Q: What kind of surface does this nanobody cover on its target, a plant pectinesterase?

A: The modelled site is mostly loops, with a few strand residues and a bit of helix, and it mixes aromatic, polar and charged side chains. All structures and binding outcomes here are computed, not measured.

Q: The target sequence is: MRPAVAAMIQGDKSVFHRCGFFGLQDTLWDEQGRHYFRSCSIKGAVDFIFGAGQSLYEGCTISVVARALKGLPGYITAQGRSHAQDTNGFVFKNCNIVGNGKTFLGRPWRDYARFVFYNTSMSSVVVPQGWDAWFSTGHEDRLTFAEHNCRGVGSNTARRVKWVKKLSERNLNYLTSISFIDDDGWMNKLPFNL

The starting nanobody is: EVQLVESGGGLVQPGGSLRLSCAASDYTFSIDYMGWYRQAPGKGREFVAAISKSGDPNYADSVKGRFTISRDNSKNTVYLQMNSLRAEDTAVYYCAALVSDGPPRDYWGQGTQVTVSS

Computed backbone of the complex, before any changes:
């Protein structure tokens, strides 16, 4: 399997509505800036949503194609938050994880990686452990890997890794709101309504 | 592309010691982490230890206090000192490196066999 970037996003204040991003490894490079992905379709197997963006993925379909990995699990995300004070992270709200094979929800690309899956449906493709600490094994206290109000067979947390973080109500509400990506109101200045 | 070459595996009696080395042949890239995984017959690949470029180590619980990881950044080489070896440490040991110049990429060596047997 070879890396094949379908898109690289470095611009701030970007909206993607009803877009498709299809690949296998390193499909969507969400590198930098504040982004809103609404009702998009994203397909891949390994680190297929990765980067250091400050991004809300809302109402997206995440299609895992890990059968190509011949029994090895895939990885939906690899998030690159580098410092505890950085504001970036990936938030998946009202998403639907489907597909084939098995996958982790994510692994840390950088030391302070931050992922939140909120109100998201998870098929049986999601492995019971949920998350892989990768090279941050032993330092998982730096990671913010959280799930809240998810459903489906893959959302059972009984066998999750023990370092999954429970967010405060305040932090959860902020991260899952549009304010996470739009604290200065830039979305009101778009030439169209979503 | 980073090439990883392991050495130092072998046969040792329980309670013995081995020192593994792994050298990166293309060190023009910044390697964020170097480390070791192992795979015993019939089992999945298991994390053993890793060390960041700043020298911050971490270990699996099963090896803490027995194994020590170290790194020489000038040679892009990682070492694993394995003491008080047990039969359950028998595995192929794989060197791994994480490079983050661009998309995240992990590189793997071909493995070196460690066998602990009386």
């Amino acid at each position: 399997m070879r890396p094949a970037v379908a898109a690289m996003i470095q611009g701030d204040k970007s909206v993607f509505h009803r877009c498709g991003f299809f690949g296998l490894q390193d499909t969507l490079w969400d590198e930098q800036g504040r982004h809103y992905f609404r009702s998009c379709s994203i397909k891949g197997a390994v680190d297929f949503i990765f980067g250091a963006g400050q991004s809300l993925y809302e109402g997206c379909t995440i299609s895992v194609v890990a059968r190509a990995l011949k029994g090895l699990p895939g990885y939906i995300t690899a998030q690159g938050r580098s410092h505890a004070q950085d504001t970036n992270g990936f938030v998946f709200k009202n998403c639907n994880i489907v597909g084939n094979g098995k996958t982790f929800l994510g692994r840390p690309w950088r030391d302070y990686a931050r992922f939140v899956f909120y109100n998201t449906s998870m098929s049986s493709v999601v492995v019971p452990q949920g998350w892989d600490a990768w090279f941050s094994t032993g330092h998982e206290d730096r990671l913010t890997f959280a799930e809240h109000n998810c459903r489906g067979v893959g959302s059972n947390t009984a066998r999750r890794v023990k370092w999954v973080k429970k967010l405060s109500e305040r932090n959860l509400n902020y991260l899952t709101s549009i304010s996470f990506i739009d604290d200065d109101g830039w979305m009101n200045k778009l030439p169209f309504n979503l | 592309e980073v090439q990883l070459v392991e050495s130092g595996g072998g046969l040792v009696q329980p309670g013995g010691s081995l020192r593994l080395s792994c050298a990166a042949s293309d060190y023009t890239f910044s390697i964020d982490y170097m480390g070791w995984y192992r795979q015993a017959p019939g089992k999945g690949r298991e994390f053993v230890a890793a060390i960041s470029k700043s020298g911050d180590p971490n270990y699996a619980d099963s090896v803490k206090g027995r194994f020590t990881i170290s790194r020489d950044n000038s040679k892009n080489t990682v070492y694993l000192q394995m003491n008080s070896l047990r039969a359950e440490d028998t595995a192929v040991y794989y060197c791994a490196a994480l490079v983050s110049d661009g998309p995240p990429r992990d590189y793997w060596g071909q493995g070196t066999q460690v066998t602990v047997s009386s």

Numbering is sequential along each chain, without an antibody scheme. What comes of giving the binder asparagine in place of Ala50 in CDR2, plus valine in place of Pro104 in CDR3?

A: That variant scores below the start. Neither design has a reliable predicted pose, so contacts cannot explain the drop, and neither swap can be singled out.

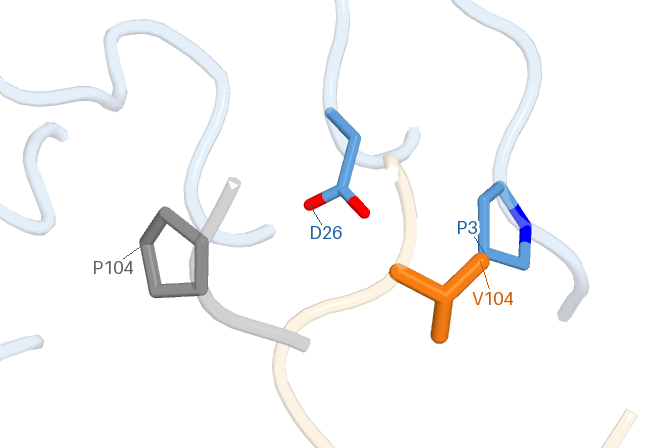
Valine in place of Pro104 near target Pro3 and Asp26, with the old binder laid onto the new pose, the old side chain gray, the new one orange and target residues blue. In every panel, a dashed line is a polar contact in that particular model; the text follows the consensus of the predictions, so the two can differ.

Q: And alanine in place of Asp56, in CDR2?

A: It also scores below the start. The swap removes a negative charge, but the binder's placement remains too uncertain to say why that matters.

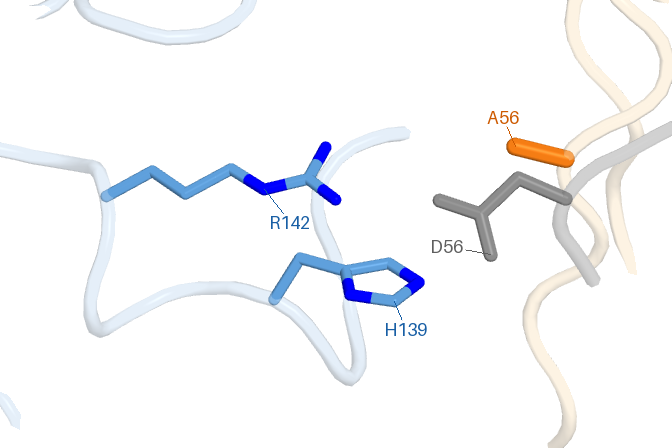
Alanine in place of Asp56, with target His139 and Arg142.

Q: What about leucine in place of Tyr33, in CDR1?

A: This scores below the start, which remains the current lead. An aromatic ring and its hydroxyl are gone, with no dependable pose to show what they touch.

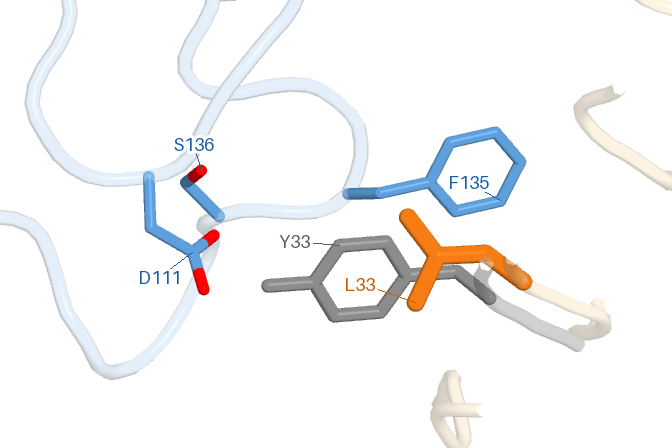
Leucine in place of Tyr33, with target Asp111, Phe135 and Ser136.

Q: How does glutamine in place of Leu98, in CDR3, fare?

A: It scores above the start and becomes the current lead. A credible pose now appears, in which Gln98 hydrogen-bonds to the backbone of target Trp109 and rests against target Phe135. Leucine's side chain cannot make that bond, which may help settle the loop in this design.

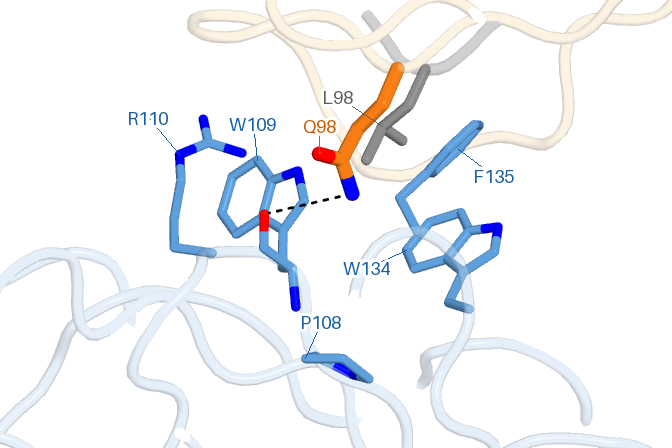
Glutamine in place of Leu98, with target Trp109, Trp134 and Phe135.

Q: With Gln98 carried forward, what does isoleucine in place of Tyr33 do?

A: The variant scores far below the current lead. Tyr33 hydrogen-bonds to target Asp111 and lies against both it and Phe135, whereas isoleucine leaves the pose uncertain. A purely hydrocarbon side chain probably makes a poor partner for that carboxylate.

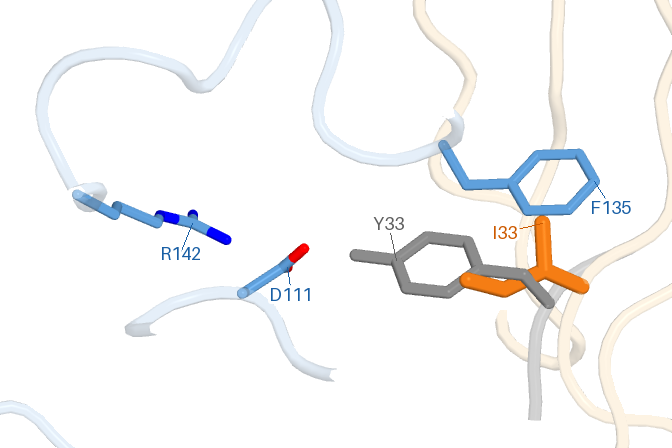
Isoleucine in place of Tyr33, with target Asp111, Phe135 and Arg142.

Q: And proline in place of Asp106, in CDR3?

A: That scores below the current lead. Asp106 forms a salt bridge with target Arg107 and a hydrogen bond to target Trp134. Proline's side chain can do neither and also restricts the backbone, which may be why no clear pose survives.

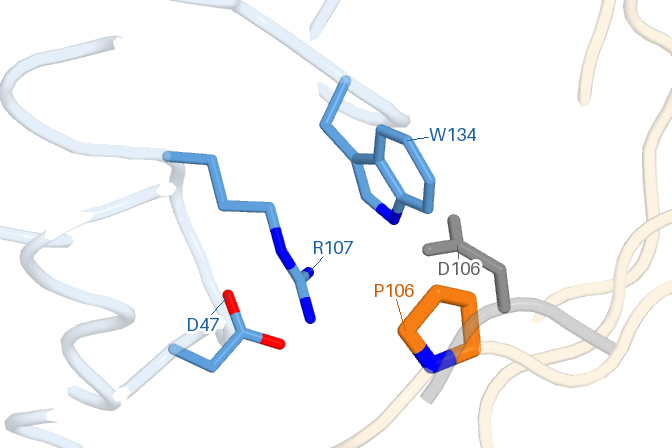
Proline in place of Asp106, with target Asp47, Arg107 and Trp134.

Q: What happens with phenylalanine in place of Gln98?

A: It scores far below the current lead, and the binder can no longer be placed reliably. The ring cannot reproduce glutamine's bond to the target's Trp109 backbone, and it may be too bulky beside target Phe135.

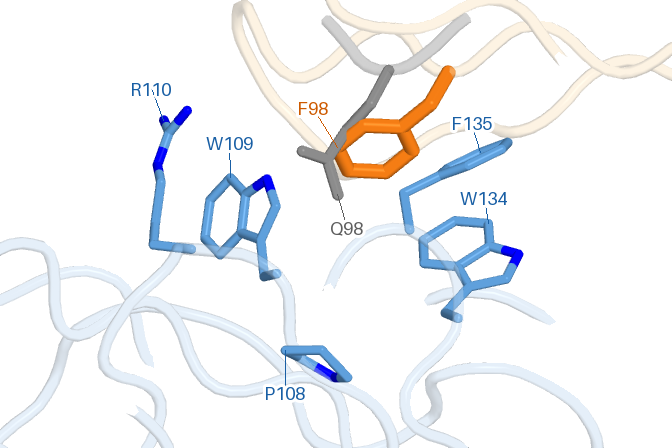
Phenylalanine in place of Gln98, with target Trp109, Trp134 and Phe135.

Q: How about threonine in place of Ser100, in CDR3?

A: This variant falls far below the current lead. Ser100 hydrogen-bonds to target Arg110 through its own backbone, which threonine could do in principle, yet the pose becomes doubtful. Perhaps the branched side chain disturbs the loop's shape.

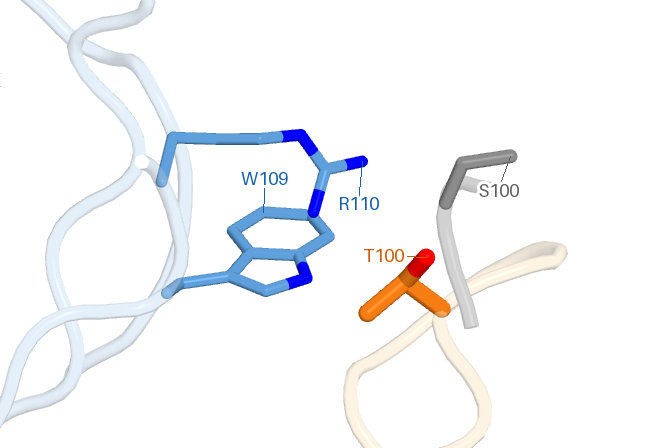
Threonine in place of Ser100, with target Trp109 and Arg110.

Q: And alanine in place of Pro104?

A: It scores far below the current lead. Pro104 nestles among target Asp47, Phe50, Ala78, Trp109 and Trp134, while alanine yields no trustworthy pose. Proline's ring likely both fills this aromatic-lined hollow and stiffens CDR3.

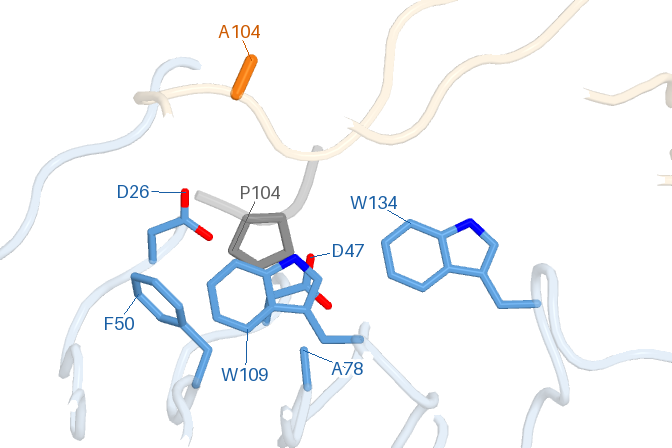
Alanine in place of Pro104, with the variant laid onto the earlier design's pose beside target Asp47, Phe50, Ala78, Trp109 and Trp134.

Q: What does lysine in place of Tyr33 do?

A: Lysine scores above the current lead and is kept. Tyrosine's hydrogen bond to target Asp111 becomes a salt bridge, and Lys33 bonds to the backbone of target Phe135 while still leaning on that residue. A flexible, positive side chain seems well matched to this acidic spot.

Elsewhere, binder framework residues Tyr37 and Phe47 come against Phe135 as Ala50 leaves it. Binder Asn58 loses its packing with target Thr137, and binder Asp56 ends up near the like-charged Asp111, so not every shift looks helpful.

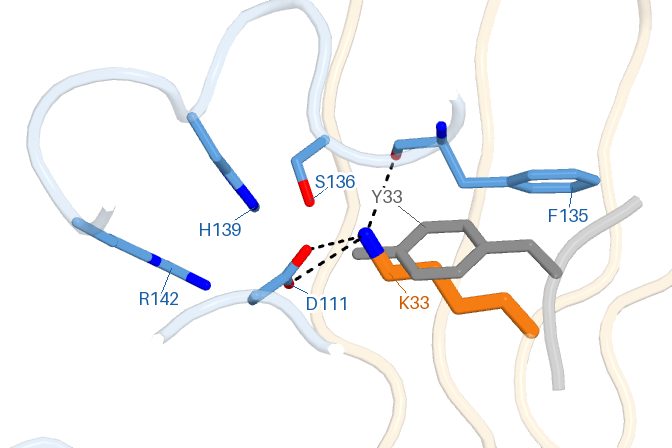
Lysine in place of Tyr33, with target Asp111, Phe135 and Ser136.

Q: Building on Lys33 and Gln98, what about glycine in place of Pro103, in CDR3?

A: That scores above the current lead and replaces it. Either residue only grazes target Asp26, Phe50 and Trp109, so the gain may come from letting the loop readjust. Binder Val99 shifts its backbone hydrogen bond from target Arg110 to Trp109, and binder Gln98 loses its bond to Trp109. Binder Asp106 trades its salt bridge with target Arg107 for packing against Trp134 and Phe135.

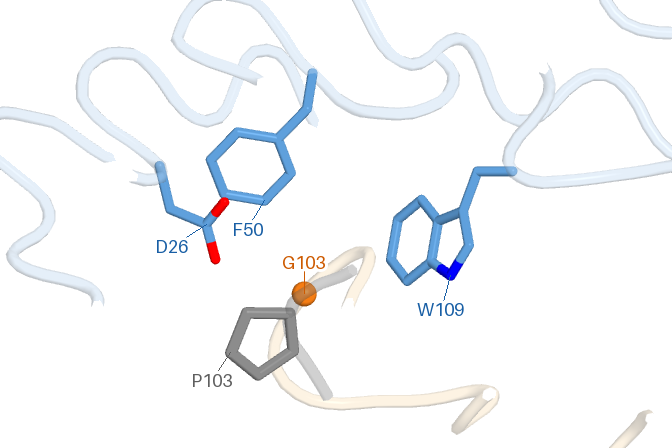
Glycine in place of Pro103, with target Asp26, Phe50 and Trp109.

Q: How does glutamate in place of Tyr59, in CDR2, compare?

A: It comes in below the current lead. Tyrosine just brushes target Thr137 and Gly138, and glutamate brushes only Gly138. Such faint contacts do not explain the result.

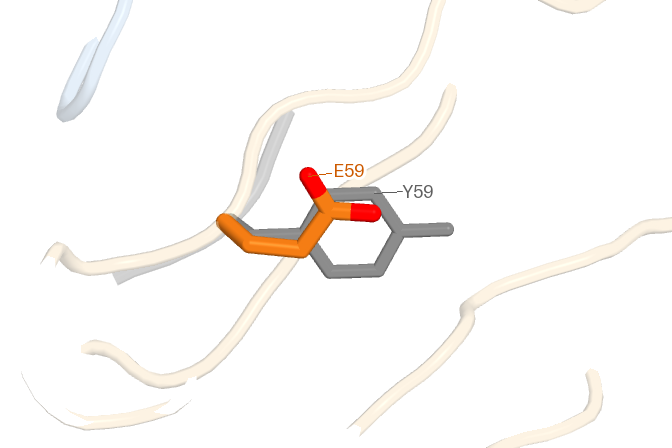
Glutamate in place of Tyr59, with no target residue close enough to be drawn.

Q: And glutamine in place of Ala96, at the base of CDR3?

A: The variant scores far below the current lead. Both residues sit against target Phe135, but with glutamine, binder Tyr37, Phe47 and Asp106 lose their packing there. Binder Ala50 regains its contact with Phe135, Gln98 its bond to target Trp109, and Asp106 its salt bridge with target Arg107, apparently without compensating. The longer side chain may crowd Phe135 away from the framework aromatics.

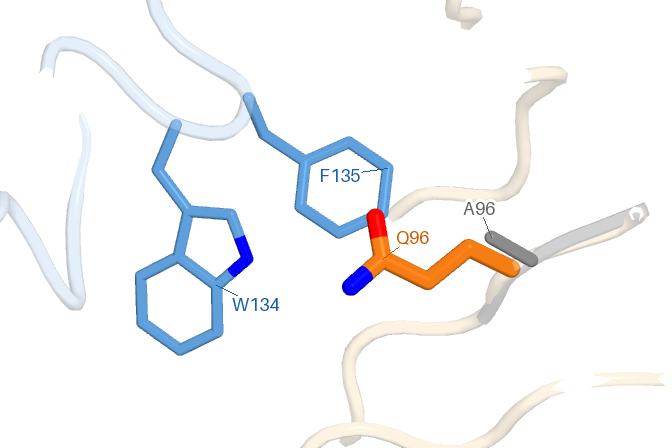
Glutamine in place of Ala96, with target Trp134 and Phe135.

Q: What about aspartate in place of Gly103 together with glutamine in place of Arg105, both in CDR3?

A: Together they score far below the current lead. Where glycine hardly meets the target, Asp103 presses against its Pro3 and Asp26, bringing negative charges together. Arg105 lies against Pro3, whereas Gln105 only skims target Pro3, Gln25 and Trp134. Binder Val99 loses its bond to target Trp109, and binder Asp106 gives up packing with target Trp134 and Phe135 for the Arg107 salt bridge. Repulsion and lost packing are plausible causes, but the swaps cannot be judged separately.

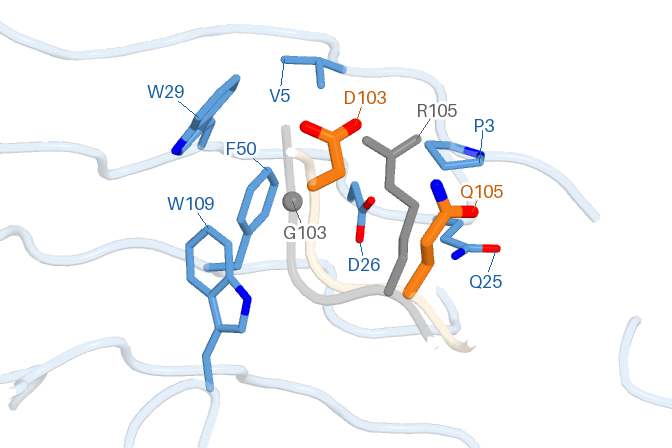
Aspartate in place of Gly103 and glutamine in place of Arg105, with target Pro3, Gln25, Asp26, Phe50 and Trp109.

Q: And leucine in place of Gln98 together with glutamate in place of Asp101, also in CDR3?

A: This pair scores above the current lead, and both swaps are kept. Gln98 by now packs only against target Phe135, while Leu98 reaches Trp109 and Trp134 as well. Either acid at binder position 101 has just a glancing contact with Trp109. Leucine may suit these aromatics once glutamine's hydrogen bond is gone, though neither swap can take the credit alone.

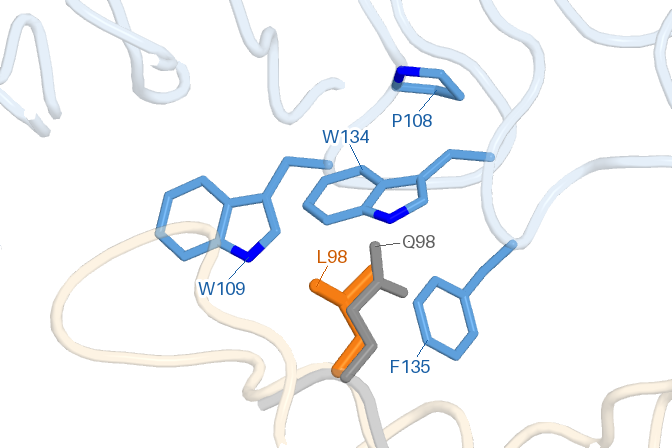
Leucine in place of Gln98, with target Pro108, Trp109, Trp134 and Phe135.

Q: Which design is best overall?

A: That last variant, which scores far above the start and has a confidently predicted interface. It differs from the start by Lys33, Glu101 and Gly103, with position 98 back to leucine.

Its sequence is: EVQLVESGGGLVQPGGSLRLSCAASDYTFSIDKMGWYRQAPGKGREFVAAISKSGDPNYADSVKGRFTISRDNSKNTVYLQMNSLRAEDTAVYYCAALVSEGGPRDYWGQGTQVTVSS

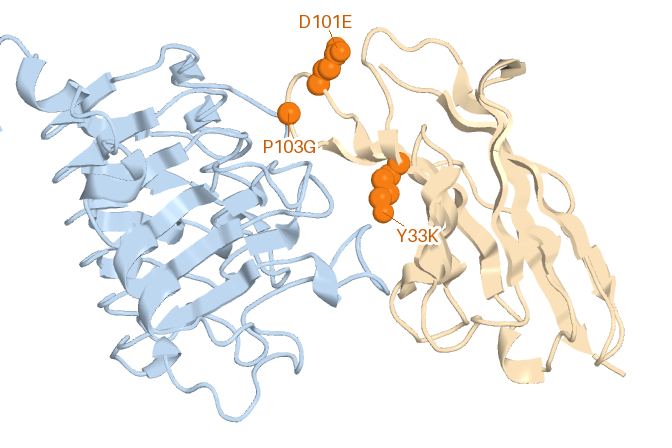
The whole final complex, with the target pale blue, the binder pale orange and the side chains that differ from the start as orange spheres.

Q: So what does this target want from a binder?

A: The predictions favor enclosing target Phe135 with binder Tyr37, Phe47, Leu98 and a small residue at 96, while binder Pro104 fills the hollow by target Phe50, Trp109 and Trp134. Position 98 seems to depend on its surroundings, with glutamine preferred in the starting sequence and leucine fitting alongside Lys33, Glu101 and a flexible Gly103.

For polar contacts, they favor lysine at 33 facing target Asp111, aspartate at 106 bonding to target Trp134, and backbone bonds from Val99 and Ser100 to target Trp109 and Arg110. In the final model, CDR2 adds a salt bridge from Asp56 to target Arg142, and hydrogen bonds from Pro57 and Asn58 to the target loop spanning Phe135 to His139.

They disfavor leucine or isoleucine at 33, glutamate at 59, glutamine at 96, phenylalanine at 98, threonine at 100, alanine at 104 and proline at 106. An acid at 103, beside target Asp26, also looks worth avoiding, though that evidence comes from a paired swap.